# Mutations in an antibody Fv modelled against a LysR family regulator

The target was a LysR family transcriptional regulator from Pseudomonas viridiflava.

Target sequence: MINHPQHKKYFAMRRLNLNHLHTFSLVIAHGSFSAAAERLHLTQPAVSLQVRQLEDQLNLRLIERVGKRLKPTSAGGALLQHISRTAAVVEDTLL

Starting Fv, with heavy (HC) and light (LC) chains each numbered sequentially: VH: EVQLVQSGAEVKKPGDSLKISCKGSGYTFTDFWIGWVRQKPGKGLEWMGIIFVEYSVTRYSPSSLGQVSISVDKSISTAYLQWSSLKASDTAMYYCARSGEDEDTDSITGAFEYWGQGTLVTVSS VL: QSVLTQPPSVSAAPGQKVTISCSGSNSNIGRNYVSWYQQLPETAPKLLIYENNKRPSGIPDRFSGSKSGTSATLGITGLQTGDEADYYCGTEGFFGRAGVFGTGTKVTVL

Predicted complex (target, then binder):
């Protein structure tokens, strides 16, 4: 074991990438990396990388494959709920 | 066959509470999200909100946020739209709808492919 | 206000073509896929077009969709009396952004 988990956690707490959160929410909404990639005008490897980077930053698994579509883990579901609430409040404020 | 069957018409007064239902069948209820769409008399369609059934994660439109509550009971494959205090301006037809599926990619689309028959809610003093 | 603007009505004779425009902005049509819905009198809406230009199974190819920039268009060729209905465009909603419908277009078959 040569990684410094404490250092990665500190970095994650300071600098969550809003674009990675958005990408994650699309992947879950559609159950597919490729469907999210189409909507973001990104490649599927780029979308997959963004989600992995988010998972590494949080030190949490957010997505799992159960059956034919991607589904959130329980941690992923909780994060999706916060993303949805934050986005809804921002949209309401800007109207 | 995918079906969404909604509860019957309601006649209410301002201040009443109400919970209307939408029962899904013919598919795995937890694999899709359900949306609610309202249509006031003589008016167009209005996107109200969606719920991802598996974890009950909701997203509301700005006009619906804080005004209604979307929920599910997974054990009976049923989604709900709920008011704590109805207003006369809530008089409308309310539709539930399920997200679509892209057969080629096995993904959930963001379109409403299957619709309930609608529930007419009339709120008058 | 996020609103998708459609003409209030269009009309044509049977067999003709109509087009219905849907005007939005970069924040809705420019970023999101567009769908189209038909609502026959006293019925629930029915999906005609999803993901800008795709037809669900059972929708005839005389219904077509396209998107360019911040606008979308529904085309109906071979117009039939049964096509007399209201038509709505809409953008995809998801957990990061609410969806929105267009103002609706009444198609009248002369």
């Amino acid at each position: 074991m040569i990684n410094h988990p404490q250092h990665k956690k500190y970095f994650a707490m300071r600098r969550l990438n809003l674009n990675h959160l958005h990408t994650f929410s699309l992947v879950i909404a559609h159950g597919s990396f490729s469907a999210a990639a189409e909507r973001l005008h990104l490649t599927q490897p780029a979308v997959s990388l963004q989600v992995r980077q988010l998972e590494d930053q949080l030190n949490l698994r957010l997505i799992e494959r159960v059956g034919k579509r991607l589904k959130p883990t329980s941690a992923g579901g909780a994060l999706l709920q916060h993303i949805s609430r934050t986005a809804a409040v921002v949209e309401d404020t800007l109207l | 066959e995918v079906q969404l069957v909604q509860s019957g018409a309601e006649v209410k007064k301002p201040g009443d509470s109400l919970k209307i239902s939408c029962k899904g069948s013919g598919y795995t209820f937890t694999d899709f999200w359900i949306g609610w769409v309202r249509q006031k008399p003589g008016k167009g369609l209005e996107w109200m909100g969606i719920i991802f059934v598996e974890y009950s994660v909701t997203r509301y439109s700005p006009s619906s946020l804080g005004q209604v509550s979307i929920s599910v009971d997974k054990s009976i494959s049923t989604a709900y739209l709920q008011w704590s205090s109805l207003k006369a301006s809530d008089t409308a037809m309310y539709y539930c709808a399920r997200s679509g599926e892209d057969e080629d990619t096995d993904s959930i689309t963001g379109a409403f492919e299957y619709w309930g028959q609608g529930t007419l809610v009339t709120v008058s003093s | 206000q996020s609103v998708l603007t459609q003409p209030p009505s269009v009309s044509a004779a049977p067999g003709q073509k109509v087009t219905i425009s849907c005007s939005g902005s970069n924040s809705n049509i420019g970023r999101n896929y567009v769908s189209w819905y038909q609502q026959l009198p006293e019925t629930a809406p029915k999906l005609l077009i999803y993901e800008n230009n795709k037809r669900p199974s059972g929708i005839p190819d005389r219904f077509s969709g396209s998107k360019s920039g911040t606008s979308a268009t529904l085309g109906i060729t071979g117009l039939q009396t049964g096509d007399e209905a209201d038509y709505y465009c809409g953008t995809e909603g998801f957990f990061g952004r609410a969806g929105v419908f267009g103002t609706g277009t009444k198609v009248t078959v002369l």

All structures and binding outcomes were computed predictions, not measurements.

Trial 1. The HC E54D/Y55F variant was assessed, and the predicted effect was beneficial. In CDR-H2, the shorter Asp54 kept the salt bridge to target Lys71. Phe55 gave up the tyrosine's hydrogen bond to the target Pro72 backbone, but still packed against Pro72, Ser74 and Gly77 and added Thr73, suggesting that the ring mattered more than its hydroxyl. Both mutations were kept.

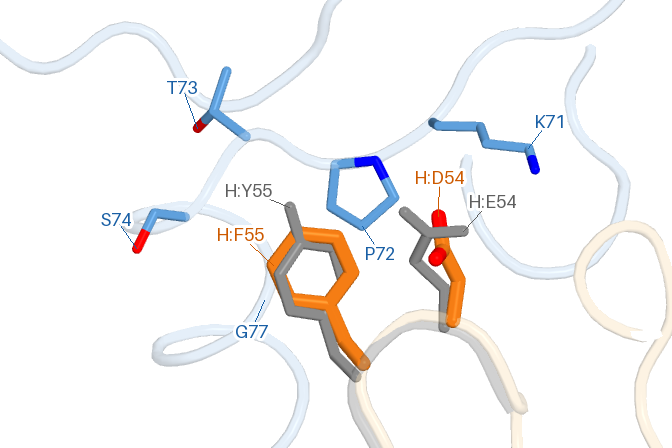
HC E54D and Y55F beside target Lys71 to Ser74 and Gly77, with old side chains gray, new ones orange and target residues blue. Throughout, dashed lines are the polar contacts of just the one model drawn; the description keeps to bonds found in a majority of the models.

Trial 2. Predicted affinity following HC W33L and S99T was higher. In CDR-H1, Trp33 had hydrogen-bonded to the target Ala29 backbone, whereas Leu33 only grazed that residue. HC position 99 made no steady contact before or after. LC Asn32 and Glu92 gained hydrogen bonds to target Arg39 while two salt bridges elsewhere were lost, so any benefit may have been indirect. Both mutations were carried forward.

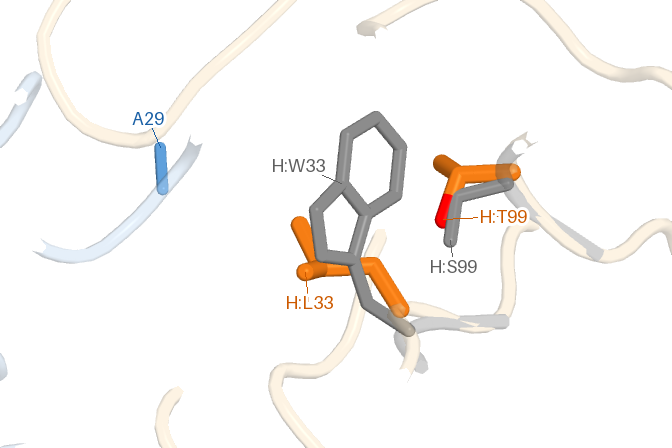
HC W33L and S99T with target Ala29.

Trial 3. LC E92P with R97L was predicted to hinder binding severely. In CDR-L3, Pro92 lost the backbone hydrogen bond that Glu92 had made to target Arg39, and position 97 traded a marginal contact with target Glu91 for one with Ser25. Proline may have distorted the loop, since LC Phe94 also left Arg39. The pair was discarded.

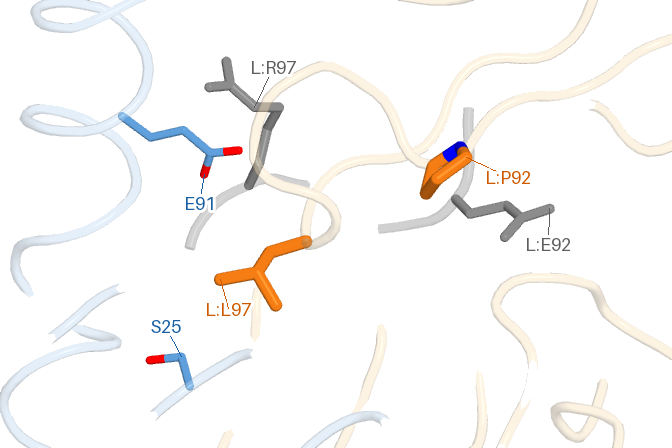
LC E92P and R97L with target Ser25 and Glu91.

Trial 4. HC F55M with LC G96P sharply reduced predicted binding and was dropped. HC Met55 still reached target Pro72 and Gly77, but lost the ring's contacts with Thr73 and Ser74. LC Pro96, like the glycine, hardly met the target, yet nearby LC Glu92 and Phe94 lost contacts with target Arg39. Poorer packing, a constrained CDR-L3 or both could have been responsible.

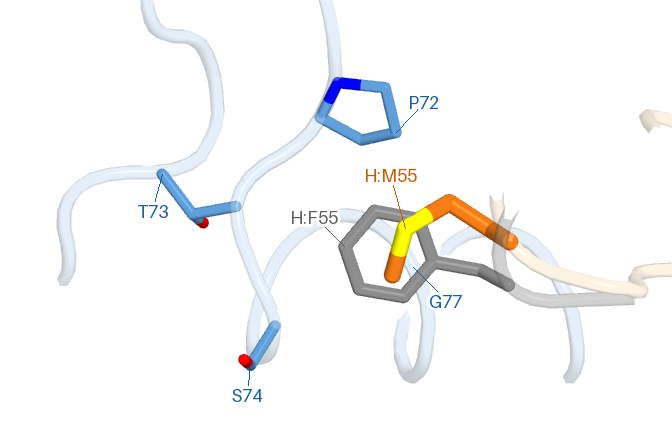
HC F55M against target Pro72, Thr73, Ser74 and Gly77.

Trial 5. The LC F95Y/G96N variant was evaluated as strongly detrimental to predicted binding and was rejected. LC Phe95 had packed against target Ser25, Ala29, Leu80 and Ser84. The variant could not be placed on the target with confidence, so its contacts were uncertain. A hydroxyl may have suited this partly nonpolar site poorly, or the loop may have needed glycine's flexibility.

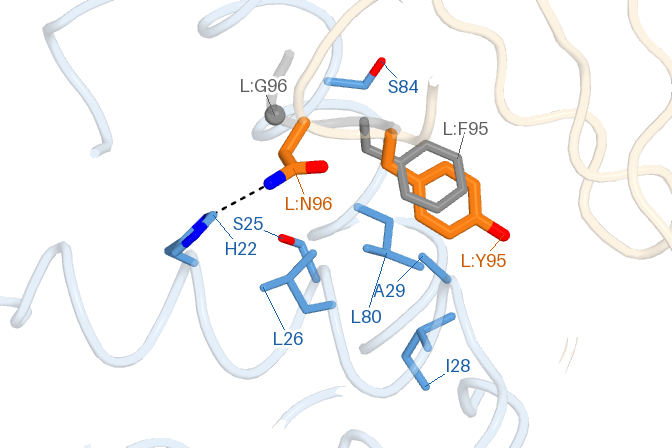
LC F95Y and G96N near target Ser25, Ala29, Leu80 and Ser84.

Trial 6. Modelled affinity following HC L33F and LC Y33W was essentially unchanged. HC Phe33 packed against target Ala29, which leucine had only brushed. In CDR-L1, Trp33 kept the tyrosine's contact with target Arg39 and added His30 and Glu38. Losses elsewhere, including HC Phe55 against target Ser74, may have offset the extra packing. Neither mutation was kept.

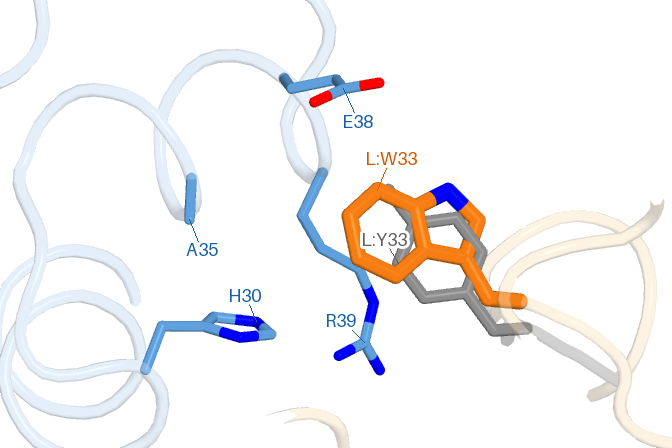
LC Y33W among target His30, Ala35, Glu38 and Arg39.

Trial 7. HC F52Q with G110L was predicted to help binding. Phe52 had packed against target Ile28 and Pro72, whereas Gln52 only skimmed Pro72. In CDR-H3, Leu110 rested on target Ala29 and His30, where glycine had made no steady contact, plausibly filling space beside that helix. Salt bridges also formed from HC Glu101 to target Lys68 and from LC Lys54 to target Glu38. This variant became the best design so far.

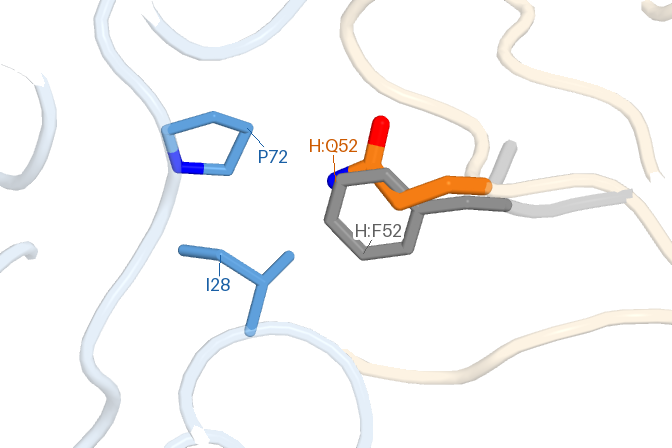
HC F52Q beside target Ile28 and Pro72.

Trial 8. LC Y33R with F95P greatly reduced predicted binding and was discarded. LC Arg33 replaced aromatic packing on target Arg39 with a nearby positive charge, which probably repelled it. LC Pro95 contacted target Ser25 and Leu26 instead of Ala29 and Leu80. The binder shifted on the target, and HC Asp106 lost its salt bridge to target Lys68.

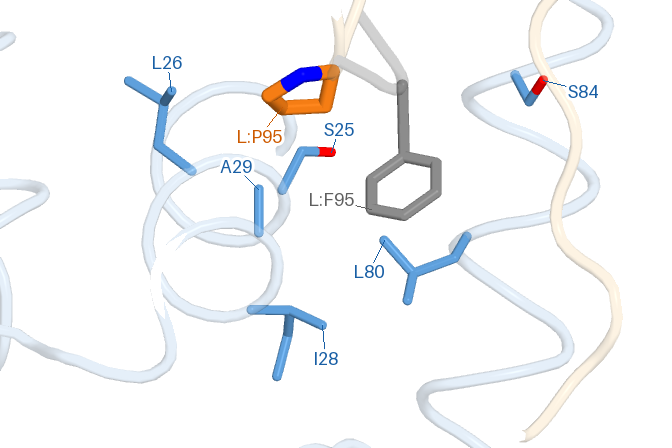
LC F95P near target Ser25, Leu26, Ala29 and Leu80.

Trial 9. The HC S107P/LC F94W variant was assessed, and the predicted effect was strongly detrimental. HC Pro107 packed against target Ala35, which serine had touched lightly. LC Trp94 kept the phenylalanine's contacts with target His22, Leu26 and Arg39, added Ser25 and Ala29, and hydrogen-bonded to Ser25. These gains did not explain the result, although backbone strain or crowding was possible. The pair was dropped.

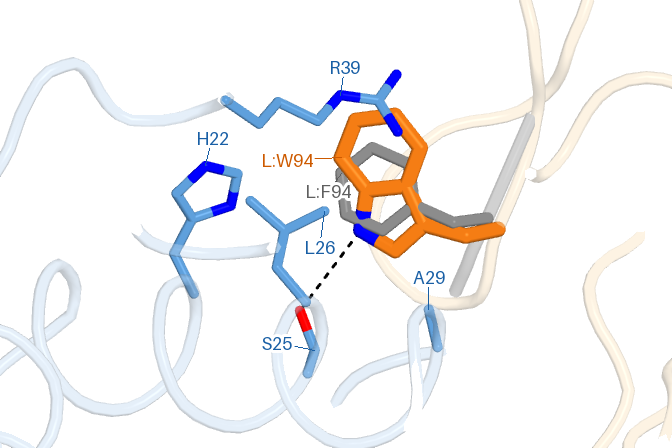
LC F94W among target His22, Ser25, Leu26, Ala29 and Arg39.

Trial 10. Predicted affinity following LC E92Q and R97H was much lower. Gln92 lost the glutamate's negative charge and its slight contact with target Arg39. His97 packed against target Ser25 and hydrogen-bonded to Ser84, whereas arginine had only grazed His22. The new contacts may have come at the cost of overall fit, as the binder moved and HC Thr30 and Asp31 lost their bonds to target Lys71. Neither mutation was retained.

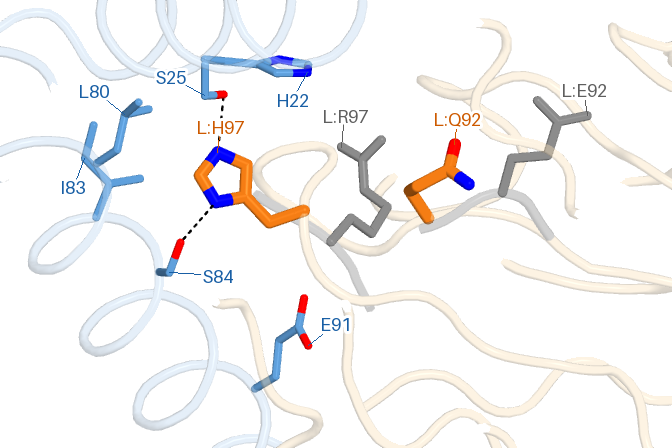
LC E92Q and R97H near target His22, Ser25 and Ser84.

Trial 11. HC L33W with S107Y was predicted to be binding-neutral. Leu33 had by then no steady contact, and tryptophan restored the hydrogen bond to the target Ala29 backbone. Tyr107 turned light contacts with target His30 and Ala35 into packing, while LC Lys54 lost its salt bridge to target Glu38. Both sites apparently had room for large rings, but the mutations were not adopted.

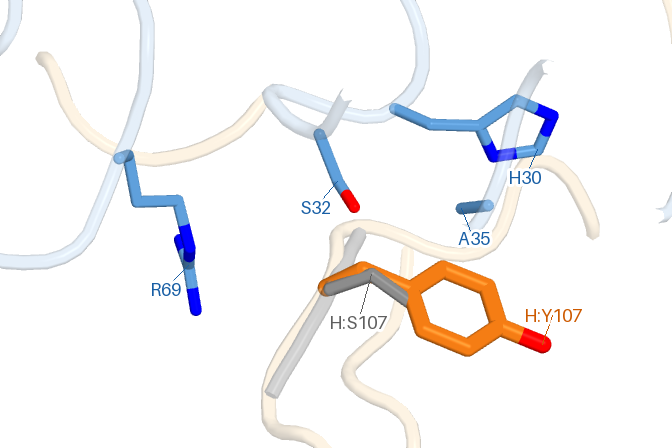
HC S107Y near target His30, Ser32, Ala35 and Arg69.

Trial 12. HC Q52F with LC A98P did not appreciably alter predicted binding and was not kept. HC Phe52 regained its packing on target Ile28 and Pro72, while HC Asp54 lost its salt bridge to target Lys71. LC Pro98, like alanine, only brushed target Glu91, so this peripheral CDR-L3 position appeared to tolerate proline.

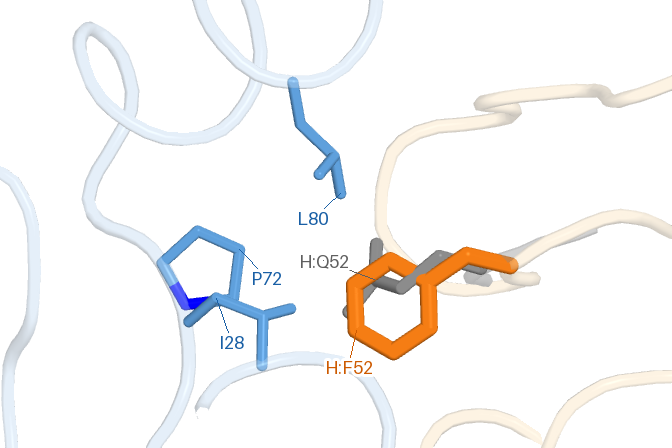
HC Q52F near target Ile28, Pro72 and Leu80.

Trial 13. The HC V57L/LC K54E variant was evaluated as detrimental to predicted binding and was rejected. HC Leu57 packed against target Leu80 and Gln81, as valine had. In CDR-L2, the charge reversal removed the salt bridge to target Glu38. That bridge had also disappeared in trial 11 without a net penalty, so the added negative charge or the bulkier leucine may have contributed.

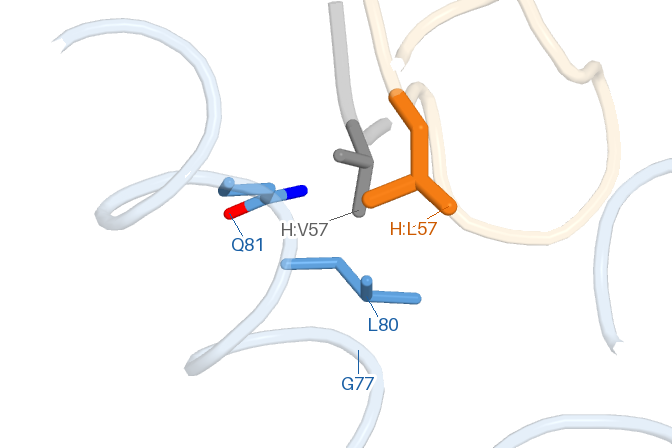
HC V57L beside target Gly77, Leu80 and Gln81.

Trial 14. Modelled affinity following HC S107V and LC F94I was about the same. HC Val107 packed against target Ser32 and Ala35, which serine had only skimmed. LC Ile94 kept target Leu26 but lost His22 and Arg39, while LC Glu92 gained a salt bridge to Arg39. A smaller hydrophobic residue thus seemed acceptable at LC position 94, perhaps through compensation. The best design so far stood.

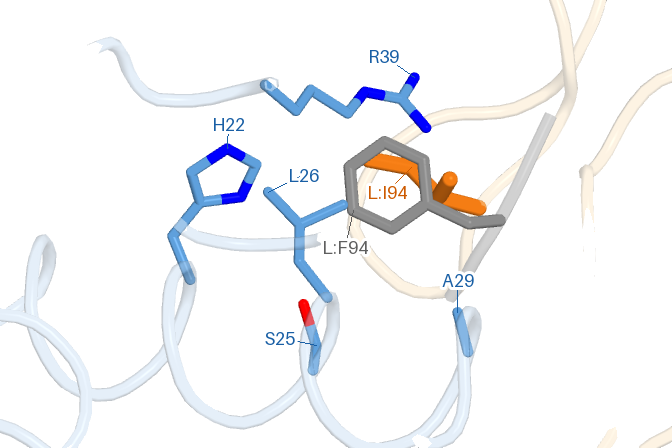
LC F94I near target His22, Leu26 and Arg39.

Trial 15. HC T58K with D106G was predicted to be binding-neutral and was not adopted. Lys58 preserved the backbone hydrogen bond to target Ser84. Gly106 preserved the one to target Arg69 but lost the aspartate's salt bridge to Lys68. Both positions probably contributed mainly through their backbones.

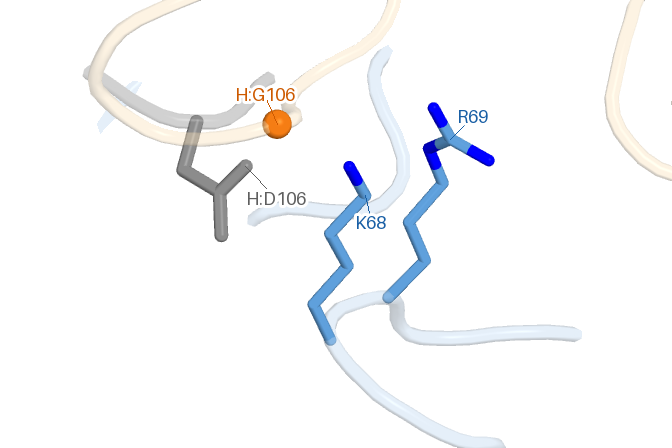
HC D106G beside target Lys68 and Arg69.

Trial 16. HC L33T with L110R reduced predicted binding and was discarded. Neither residue at position 33 contacted the target steadily. Arg110 kept the leucine's contacts with target Ala29 and His30, reached Leu26 and hydrogen-bonded to His30. However, LC Asn32 and Phe94 lost their hold on target Arg39, suggesting that the long, positive side chain disturbed this region, although a role for Thr33 was not excluded.

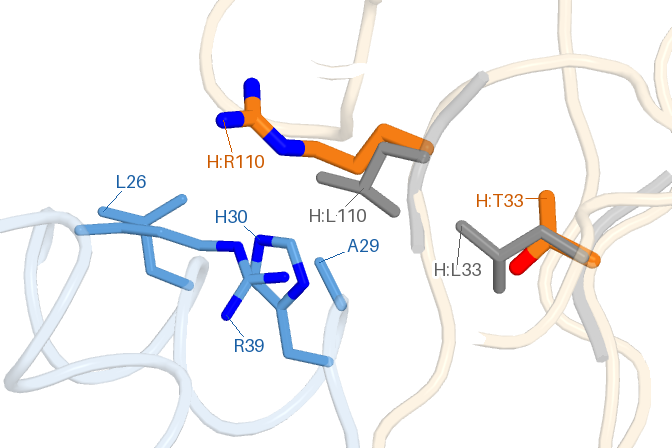
HC L33T and L110R near target Leu26, Ala29, His30 and Arg39.

Trial 17. The HC Q52F/T99S variant was assessed, and the predicted effect was inconsequential. Phe52 again packed against target Ile28 and Pro72, and position 99 still had no steady contact. Together with trial 12, this pointed to HC G110L as the likelier source of the gain in trial 7, though it was never tested alone. Neither reversion was kept.

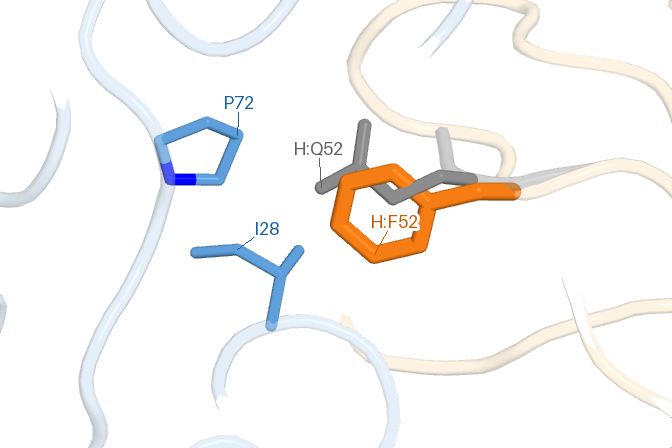
HC Q52F beside target Ile28 and Pro72.

The best design overall came from trial 7 and carried HC W33L, F52Q, E54D, Y55F, S99T and G110L, with the LC unchanged. It was predicted to bind far better than the starting Fv, and its interface was modelled with confidence.

Final sequence: VH: EVQLVQSGAEVKKPGDSLKISCKGSGYTFTDFLIGWVRQKPGKGLEWMGIIQVDFSVTRYSPSSLGQVSISVDKSISTAYLQWSSLKASDTAMYYCARTGEDEDTDSITLAFEYWGQGTLVTVSS VL: QSVLTQPPSVSAAPGQKVTISCSGSNSNIGRNYVSWYQQLPETAPKLLIYENNKRPSGIPDRFSGSKSGTSATLGITGLQTGDEADYYCGTEGFFGRAGVFGTGTKVTVL

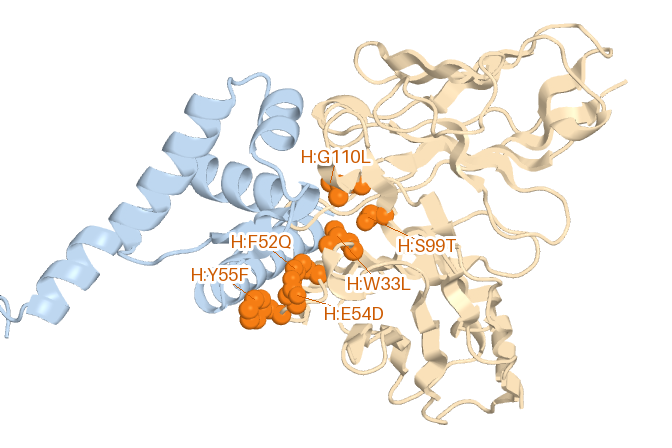
The final complex, with the target pale blue, the binder pale orange and side chains that differ from the start as orange spheres.

For this target, the predictions favored nonpolar packing flanked by complementary charges. The preferred design placed a phenyl ring at HC 55 against target Pro72 to Ser74 and Gly77, valine at HC 57 against Leu80 and Gln81, and leucine at HC 110 against Ala29 and His30. Phenylalanines at LC 94 and 95 covered target Leu26, Ala29 and Leu80, and LC Asn32 and Tyr33 engaged target Arg39. Acidic HC residues 31, 54, 101 and 106 met target Lys68, Arg69 and Lys71, while HC Arg59 and LC Lys54 paired with target Glu91 and Glu38, although several of these bridges appeared individually dispensable. Backbone hydrogen bonds from HC 58, 106 and 108 held target Ser84, Arg69 and His30. HC 33, 52 and 107 accepted varied side chains.

Because mutations came in pairs, individual effects remained inferences. The predictions argued against arginine at LC 33 or HC 110, glutamate at LC 54, and proline at HC 107 or LC 92, 95 or 96. Above all, they favored preserving CDR-L3 from LC 92 to 97, where only the conservative F94I was tolerated and added contacts did not bring better predicted binding.